Biochemist: The target is a DUF1214 domain-containing protein from Rhodococcus, possibly just one domain of it: MKSTMSGLGQAYLGAYLDADGNWLDGGRAYTLHVPAGVPAKLFWSATVYDVDTRCLVDNEQGRGDRGSRDTDLVVGDDGSVDLYFGPTAPPSRESNWVQTIPDRHWFCYFRLYGPLEPYFDRSWKLGDITGL

The starting design is a 93-residue minibinder: SNYYPDDDQFLAFLIPLVRSKSPKMSREELKKYLRDVLQDKYEPHSDYVSEEDEEKYDKLAEEIVDVLVDGANKSKEELMKILRKLVEKYFPQ

The two are predicted to dock like this:
């Protein structure tokens, strides 16, 4: 049920399965490509939750999210961002990585703070999380 | 594919979720767990859920658990059709 007005509040895109329709395995590495031009007036974040507890992933990093407010986020030449998930840090991309836990399953909410019209009319699209 | 709130991916995710927990929980515990999963999905930042909506989540969770636990021999395609109808019953578009 969409009740959020353009530019106000928060909106979500949930990712529960990988591109092949499998559960997200905390012991495997994955990536999410975030296209340029995320329609968020304020900021966006990707937040990782544990399936069983429904709480933020309890990792060694002490954080469950990465987002546009992270000053160390590596951004592509076209303004896109590749995020990474997995039990170990990807080379040269620790700043774009949320650590997941082996033998646990997770899901991700991609949040848009102050969502704009391209979210509501779906002209901006977020693709699947894919295994590496 | 895109992961919008009405995306089939969430429903496909529920099938193995409920089934993996079914042997480890009482049916009542499983219904309560699924009710919370459904509320998280459809109202992820609500500080308030009306009494009517609480009843909808309770009833939807009950029906989904019944279908997924009692319908173990149904195909994924059959279960997806049932799940879509159940969501539409309680949250019509």
């Amino acid at each position: 049920m969409k009740s959020t007005m353009s530019g106000l509040g928060q909106a979500y895109l949930g990712a529960y399965l990988d591109a092949d329709g499998n559960w997200l395995d905390g012991g495997r590495a994955y990536t999410l490509h975030v296209p340029a031009g995320v329609p968020a007036k304020l900021f966006w974040s990707a937040t990782v939750y544990d399936v069983d507890t429904r709480c933020l992933v309890d990792n060694e990093q002490g954080r469950g999210d990465r987002g546009s407010r992270d000053t160390d986020l590596v951004v592509g030449d076209d303004g896109s961002v590749d995020l990474y998930f997995g039990p170990t840090a990807p080379p040269s991309r620790e700043s774009n990585w949320v650590q997941t836990i082996p033998d646990r399953h997770w899901f991700c909410y991609f949040r848009l703070y102050g969502p704009l019209e391209p979210y509501f009319d779906r002209s901006w699209k977020l693709g699947d999380i894919t295994g590496l | 594919s895109n992961y919008y709130p009405d995306d089939d991916q969430f429903l496909a995710f529920l099938i193995p979720l409920v089934r993996s927990k079914s042997p480890k929980m009482s049916r009542e515990e499983l219904k309560k767990y699924l009710r919370d999963v459904l509320q998280d999905k459809y109202e992820p930042h609500s500080d308030y859920v009306s009494e009517e909506d609480e009843e909808k989540y309770d009833k939807l969770a009950e029906e989904i658990v019944d279908v997924l636990v009692d319908g173990a021999n149904k195909s994924k395609e059959e279960l997806m059709k049932i799940l879509r109808k159940l969501v539409e019953k309680y949250f019509p578009q």

Where do they meet?

Structural biologist: Mostly on the target's strands and loops. The binder's N-terminal loop lies along target residues 13 to 15 and reaches Arg122. Its first helix covers the target's Tyr16, Leu17 and Trp23, and its second faces Val51 and Arg54. All structures and binding outcomes here come from computation, not measurement.

Biochemist: What does Gln9Asn do in the binder's first helix?

Structural biologist: It ranks worse. Gln9 hydrogen-bonds to the backbone of the target's Tyr16 and Leu17. Asparagine has the same amide but is a carbon shorter, and keeps only the Tyr16 bond. Lost reach probably matters more than the contacts binder Tyr3 gains. The starting design remains the current lead.

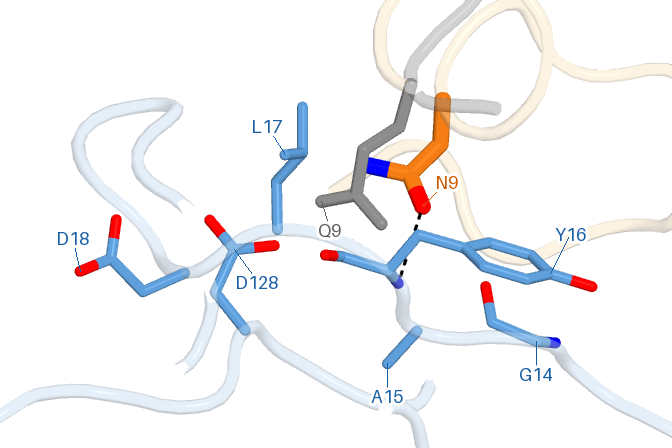
Gln9Asn near target Tyr16 and Leu17, with the old side chain gray, the new one orange and target residues blue. Dashes in these pictures mark polar contacts in a single prediction; the discussion ignores those that don't recur across predictions.

Biochemist: What about Phe10Leu + Lys21Tyr + Tyr33Phe?

Structural biologist: That comes out far behind in the prediction, with no reliable binding arrangement. It removes an aromatic ring from against the target's Tyr16, the charge paired with its Asp52, and the hydroxyl that likely bonds to its Val51 backbone. Any of these could matter.

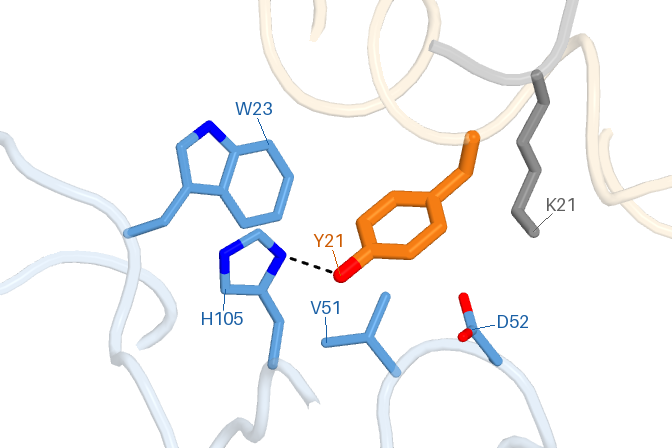
Lys21Tyr beside target Trp23, Val51 and Asp52.

Biochemist: And Gln9Phe + Ser20Tyr + Asp40Trp?

Structural biologist: It is predicted to be very harmful, and the binder's placement becomes uncertain. Ser20 only grazes the target's Trp23, but Gln9 bonds to the target backbone and Asp40 forms a salt bridge with its Arg54. The new rings can replace neither interaction and may crowd the site.

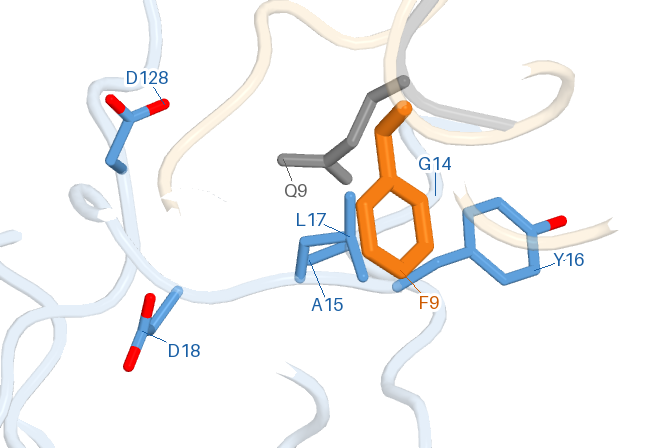
Gln9Phe laid onto the earlier pose, near target Tyr16 and Leu17.

Biochemist: How does Gln9Phe + Phe13Met + Lys41Arg fare?

Structural biologist: It ranks far worse, with no dependable pose. Besides losing the Gln9 amide, it puts a flexible chain where Phe13 nestles among the target's Tyr16, Leu17, Trp23 and Val51. Binder Lys41 has little contact to lose, but the effects can't be separated.

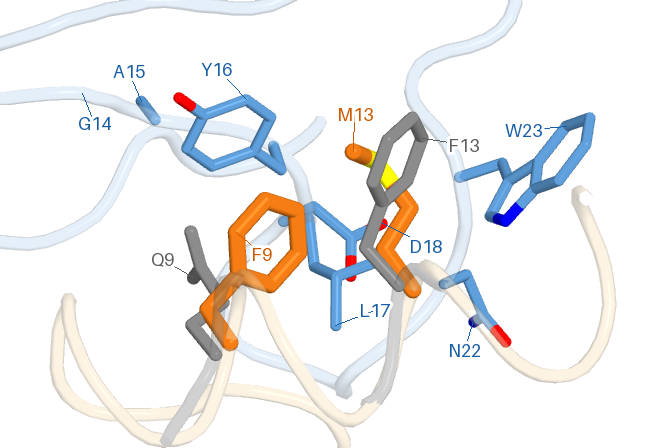
Gln9Phe and Phe13Met laid onto the earlier pose, near target Tyr16, Leu17 and Trp23.

Biochemist: Ser1Leu + Gln9Trp + His45Val?

Structural biologist: Far inferior by the score, and it can't be placed with confidence. In the current lead, Ser1 skims the target's loop around Gly127 and His45 rests against its Gln10. Tryptophan is bulky for the backbone-facing slot of Gln9, making it a suspect, though an unproven one.

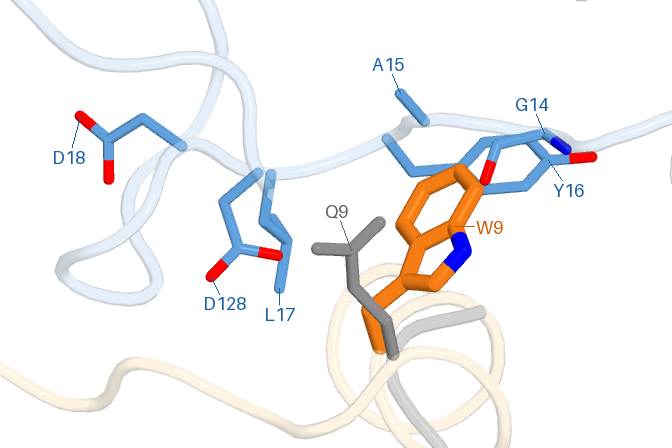
Gln9Trp laid onto the earlier pose, near target residues 14 to 18.

Biochemist: What happens with Gln9Thr + Leu17Phe + Ser20Leu?

Structural biologist: The modelled interface deteriorates sharply, leaving no trustworthy pose. Threonine is polar but probably too short for the bonds Gln9 makes. The other swaps both add bulk beside the target's Trp23, where there may be little room.

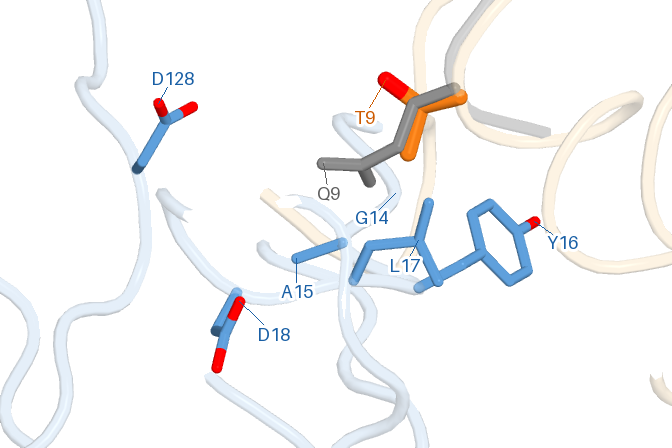
Gln9Thr laid onto the earlier pose, near target Tyr16 and Leu17.

Biochemist: And Lys41His, in the second helix?

Structural biologist: It comes out ahead in the prediction. Lysine only brushes the target's Tyr16 and Tyr109. Histidine lies against Tyr16 and hydrogen-bonds to it, while its backbone bonds to the target's Tyr12. A compact polar ring seems to suit this tyrosine-rich patch, even though binder Tyr33 loses contact with target Arg54. This becomes the current lead.

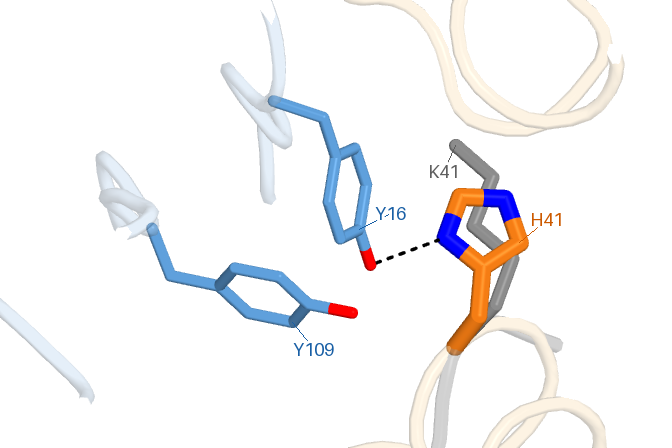
Lys41His beside target Tyr16 and Tyr109.

Biochemist: What about its neighbor, Tyr42Asp?

Structural biologist: That is predicted to be very harmful. Tyr42 hardly meets the target, whereas aspartate contacts its Met1 and Lys2, and binder Asp53 gains a salt bridge to that lysine. These added contacts don't explain the drop. Perhaps the tyrosine supports the binder's own fold.

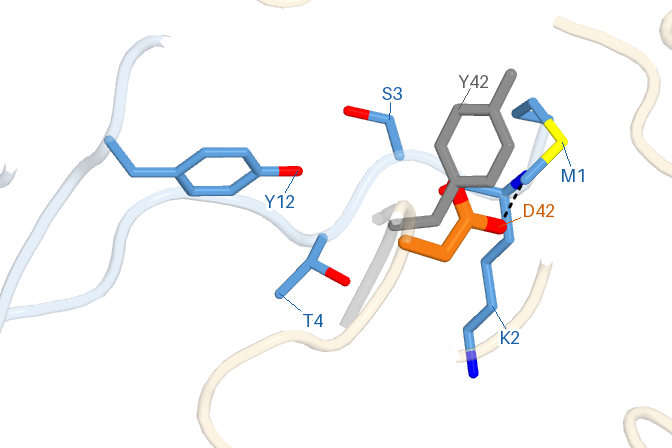
Tyr42Asp near target Met1, Lys2 and Tyr12.

Biochemist: Tyr4Arg + Pro44Lys + Tyr48Phe?

Structural biologist: It ranks far worse. Tyr4 sits against the target's Leu13, Tyr119 and Arg122 and bonds to the Tyr119 backbone. Arginine instead brings a like charge close to Arg122. The pose shifts, and binder Tyr3 leaves the target's Gly14 and Ala15. Lys44 keeps proline's contact with target Tyr12 but not Tyr109, while position 48 makes no lasting contact.

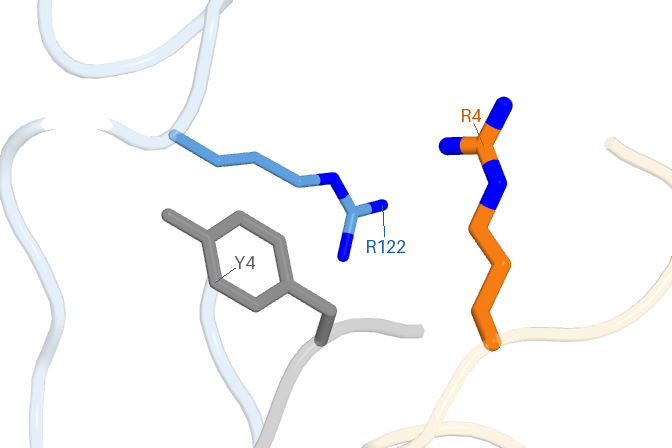
Tyr4Arg near target Arg122, with the old binder laid onto the new pose.

Biochemist: And Tyr4Arg + Asp36Gly + Tyr48Phe?

Structural biologist: This falls far behind in the prediction too. Arg4 only skims the patch tyrosine fills, and binder Tyr3 again loses the target's Gly14 and Ala15. Gly36 trades a salt bridge with target Arg54 for a backbone hydrogen bond. The recurring damage to the N-terminal loop suggests Tyr4Arg, without isolating it.

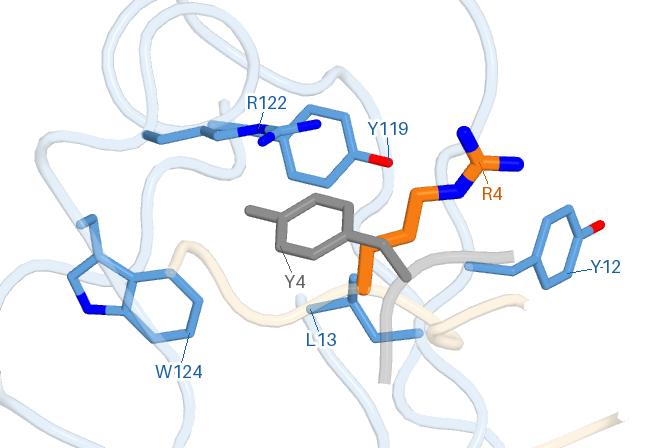
Tyr4Arg near target Leu13, Tyr119 and Arg122.

Biochemist: How about Leu17Val + Asp36Gly + Glu43Ala?

Structural biologist: The modelled interface improves, and all three swaps carry forward into the current lead. Binder Leu17 contacts the target's Trp23, while the smaller valine touches Val51 as well. Binder Ser20 settles against Trp23 as Phe13 leaves it, and binder Tyr33 now lies against the target's Asp52 and Arg54. Gly36 gives up its salt bridge, and position 43 has no stable contact either way. A snugger fit is plausible, but no single swap can take the credit.

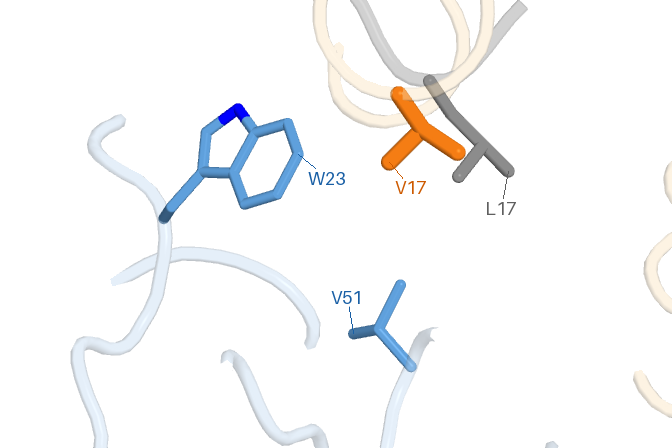
Leu17Val beside target Trp23 and Val51.

Biochemist: What does Tyr4Arg do alone?

Structural biologist: It is inferior by the score. Arginine keeps none of tyrosine's contacts, the pose moves, and binder Ser1 and Tyr3 lose backbone bonds to the target's Leu126 and Gly14. The ring appears to anchor the whole loop, which a positive side chain near target Arg122 seems unable to do.

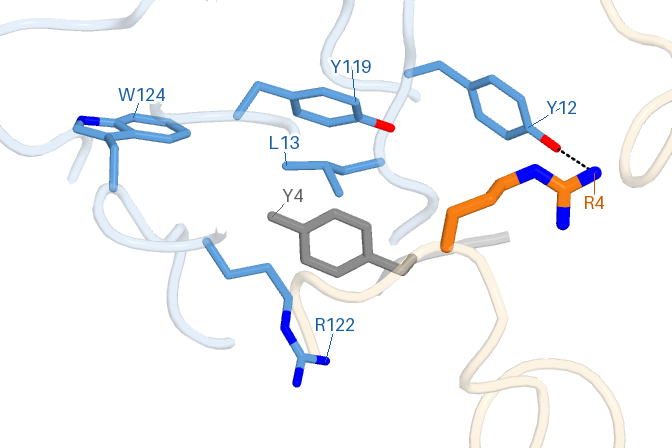
Tyr4Arg with target Leu13, Tyr119, Arg122 and Trp124.

Biochemist: And Tyr48Phe alone?

Structural biologist: It is predicted to be harmless, ranking about level. Neither ring holds a contact with the target, so the hydroxyl looks dispensable. Binder His41 gains a hydrogen bond to target Tyr12, but the current lead stays.

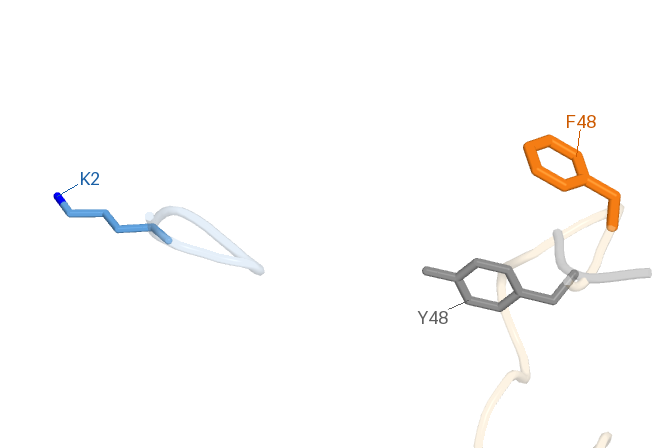
Tyr48Phe with target Lys2.

Biochemist: Tyr3Phe + Tyr4His + Asp6Ser?

Structural biologist: The modelled interface deteriorates badly. Tyr3 lies along the target's residues 13 to 15 and bonds to the backbone of its Leu17 and Ile129, whereas phenylalanine holds no lasting contact. His4 only grazes target Arg122, and Ser6 loses the salt bridge to it. The loop largely lets go, though the blame can't be divided.

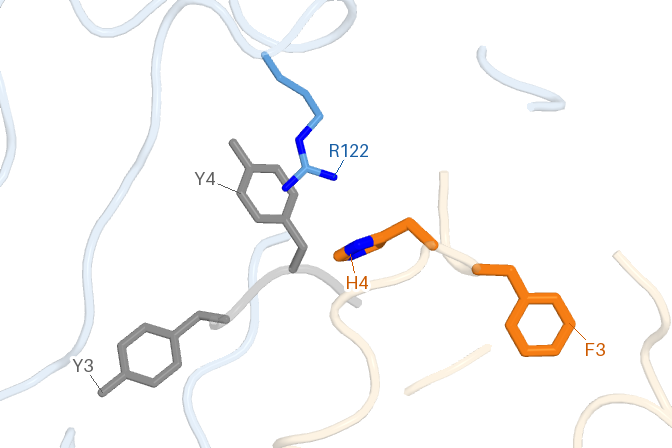
Tyr3Phe and Tyr4His near target Arg122, with the old binder laid onto the new pose.

Biochemist: What about His41Pro?

Structural biologist: It ranks far worse, with no convincing pose. Proline can't reproduce histidine's hydrogen bond to the target's Tyr16, and having no backbone NH, it may also distort the helix.

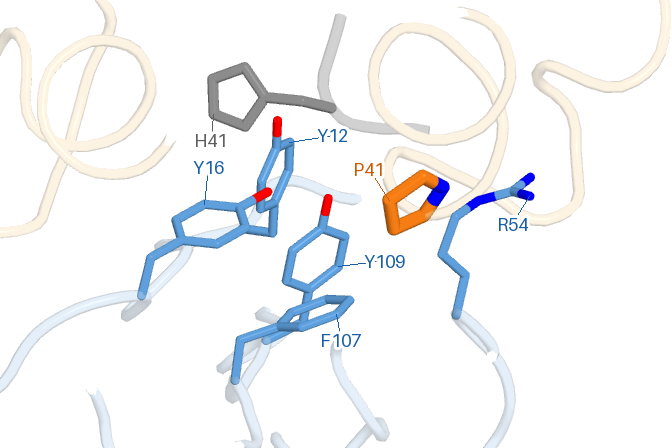
His41Pro laid onto the earlier pose, near target Tyr12, Tyr16 and Tyr109.

Biochemist: And Ala12Leu + Gly36Leu + Tyr48Arg?

Structural biologist: The prediction is essentially unchanged. Leu36 rests against the target's Arg54, which glycine scarcely reaches. Position 12 still only brushes the target's Leu17, and position 48 stays clear. These positions seem tolerant, but the swaps aren't kept.

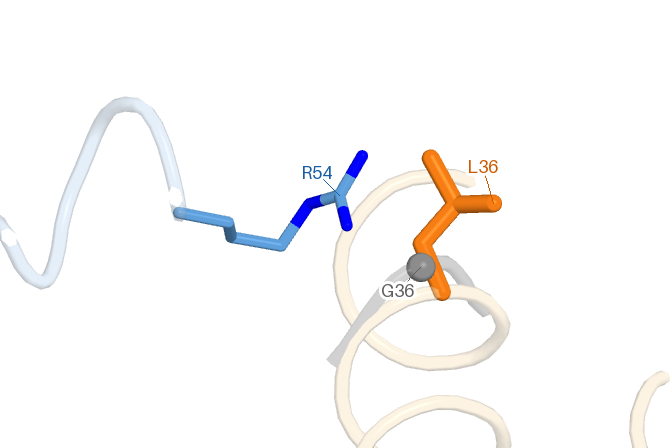
Gly36Leu beside target Arg54.

Biochemist: How does His41Leu do?

Structural biologist: It is far inferior by the score, and its placement is unreliable. Leucine suits a helix, so backbone strain is an unlikely cause here. Like proline, it lacks the polar ring that both touches and bonds to the target's Tyr16, which may be what counts.

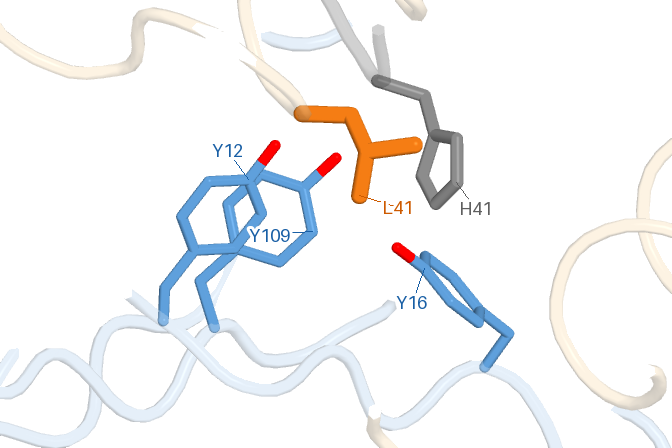
His41Leu laid onto the earlier pose, near target Tyr12, Tyr16 and Tyr109.

Biochemist: Asp7Glu + Ala12Gly + Tyr33His?

Structural biologist: That comes out far behind in the prediction, with no settled pose. Glutamate lengthens the side chain paired with the target's Arg122, glycine may loosen the first helix, and histidine may fall short of the target's Val51 backbone, where Tyr33 bonds. Which matters most is unclear.

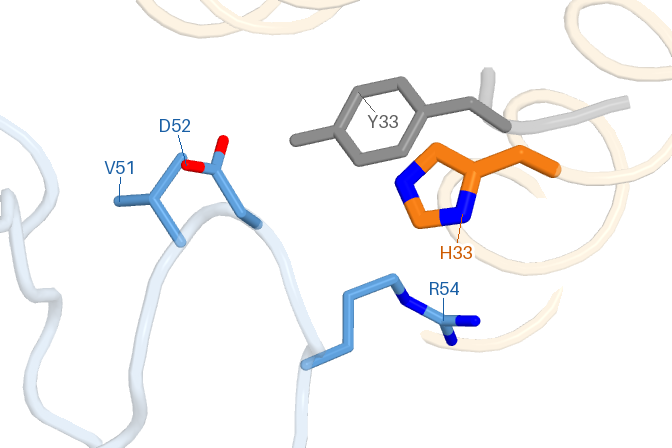
Tyr33His beside target Val51, Asp52 and Arg54.

Biochemist: And Pro44Leu, in the loop after the second helix?

Structural biologist: It is predicted to be harmful. Leucine keeps proline's contact with the target's Tyr12 and adds Tyr109, but binder Ser1, Tyr3 and Gln9 each lose hydrogen bonding to the target backbone. Proline's rigidity may help keep the binder aligned.

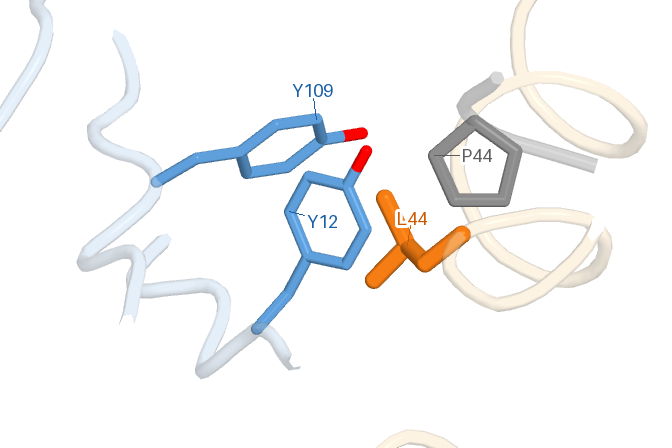
Pro44Leu beside target Tyr12 and Tyr109.

Biochemist: Which design is best overall?

Structural biologist: The one carrying Leu17Val + Asp36Gly + Lys41His + Glu43Ala. It ranks far better than the start, with a confidently predicted interface: SNYYPDDDQFLAFLIPVVRSKSPKMSREELKKYLRGVLQDHYAPHSDYVSEEDEEKYDKLAEEIVDVLVDGANKSKEELMKILRKLVEKYFPQ

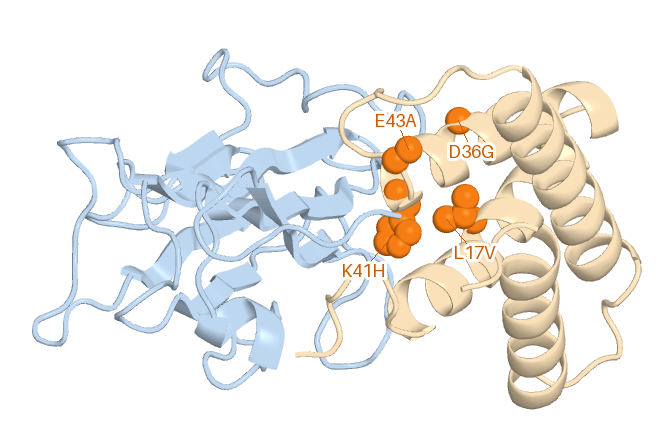
The final complex, target pale blue and binder pale orange, with side chains that differ from the start as orange spheres.

Biochemist: So what does this target want from a binder?

Structural biologist: The predictions favor an N-terminal loop held by Tyr3 and Tyr4, with Asp6 and Asp7 facing the target's Arg122. Single swaps support tyrosine at binder position 4, glutamine's long amide at 9, histidine's polar ring at 41 and proline at 44. They also favor keeping Tyr42, for unclear reasons.

Other preferences rest on contacts and combined swaps. The binder's Phe10, Phe13, Pro16 and Val17 cover the target's hydrophobic patch of Tyr16, Leu17, Trp23 and Val51. Binder Tyr33 bonds to the target backbone, while Lys21 and Asp40 pair with the target's Asp52 and Arg54. Binder positions 36 and 48 look permissive.

The predictions argue against positive charge near the target's Arg122, a shorter side chain at binder position 9 and probably a bulky one, nonpolar replacements for His41, and extra contacts gained at the cost of hydrogen bonds to the target backbone.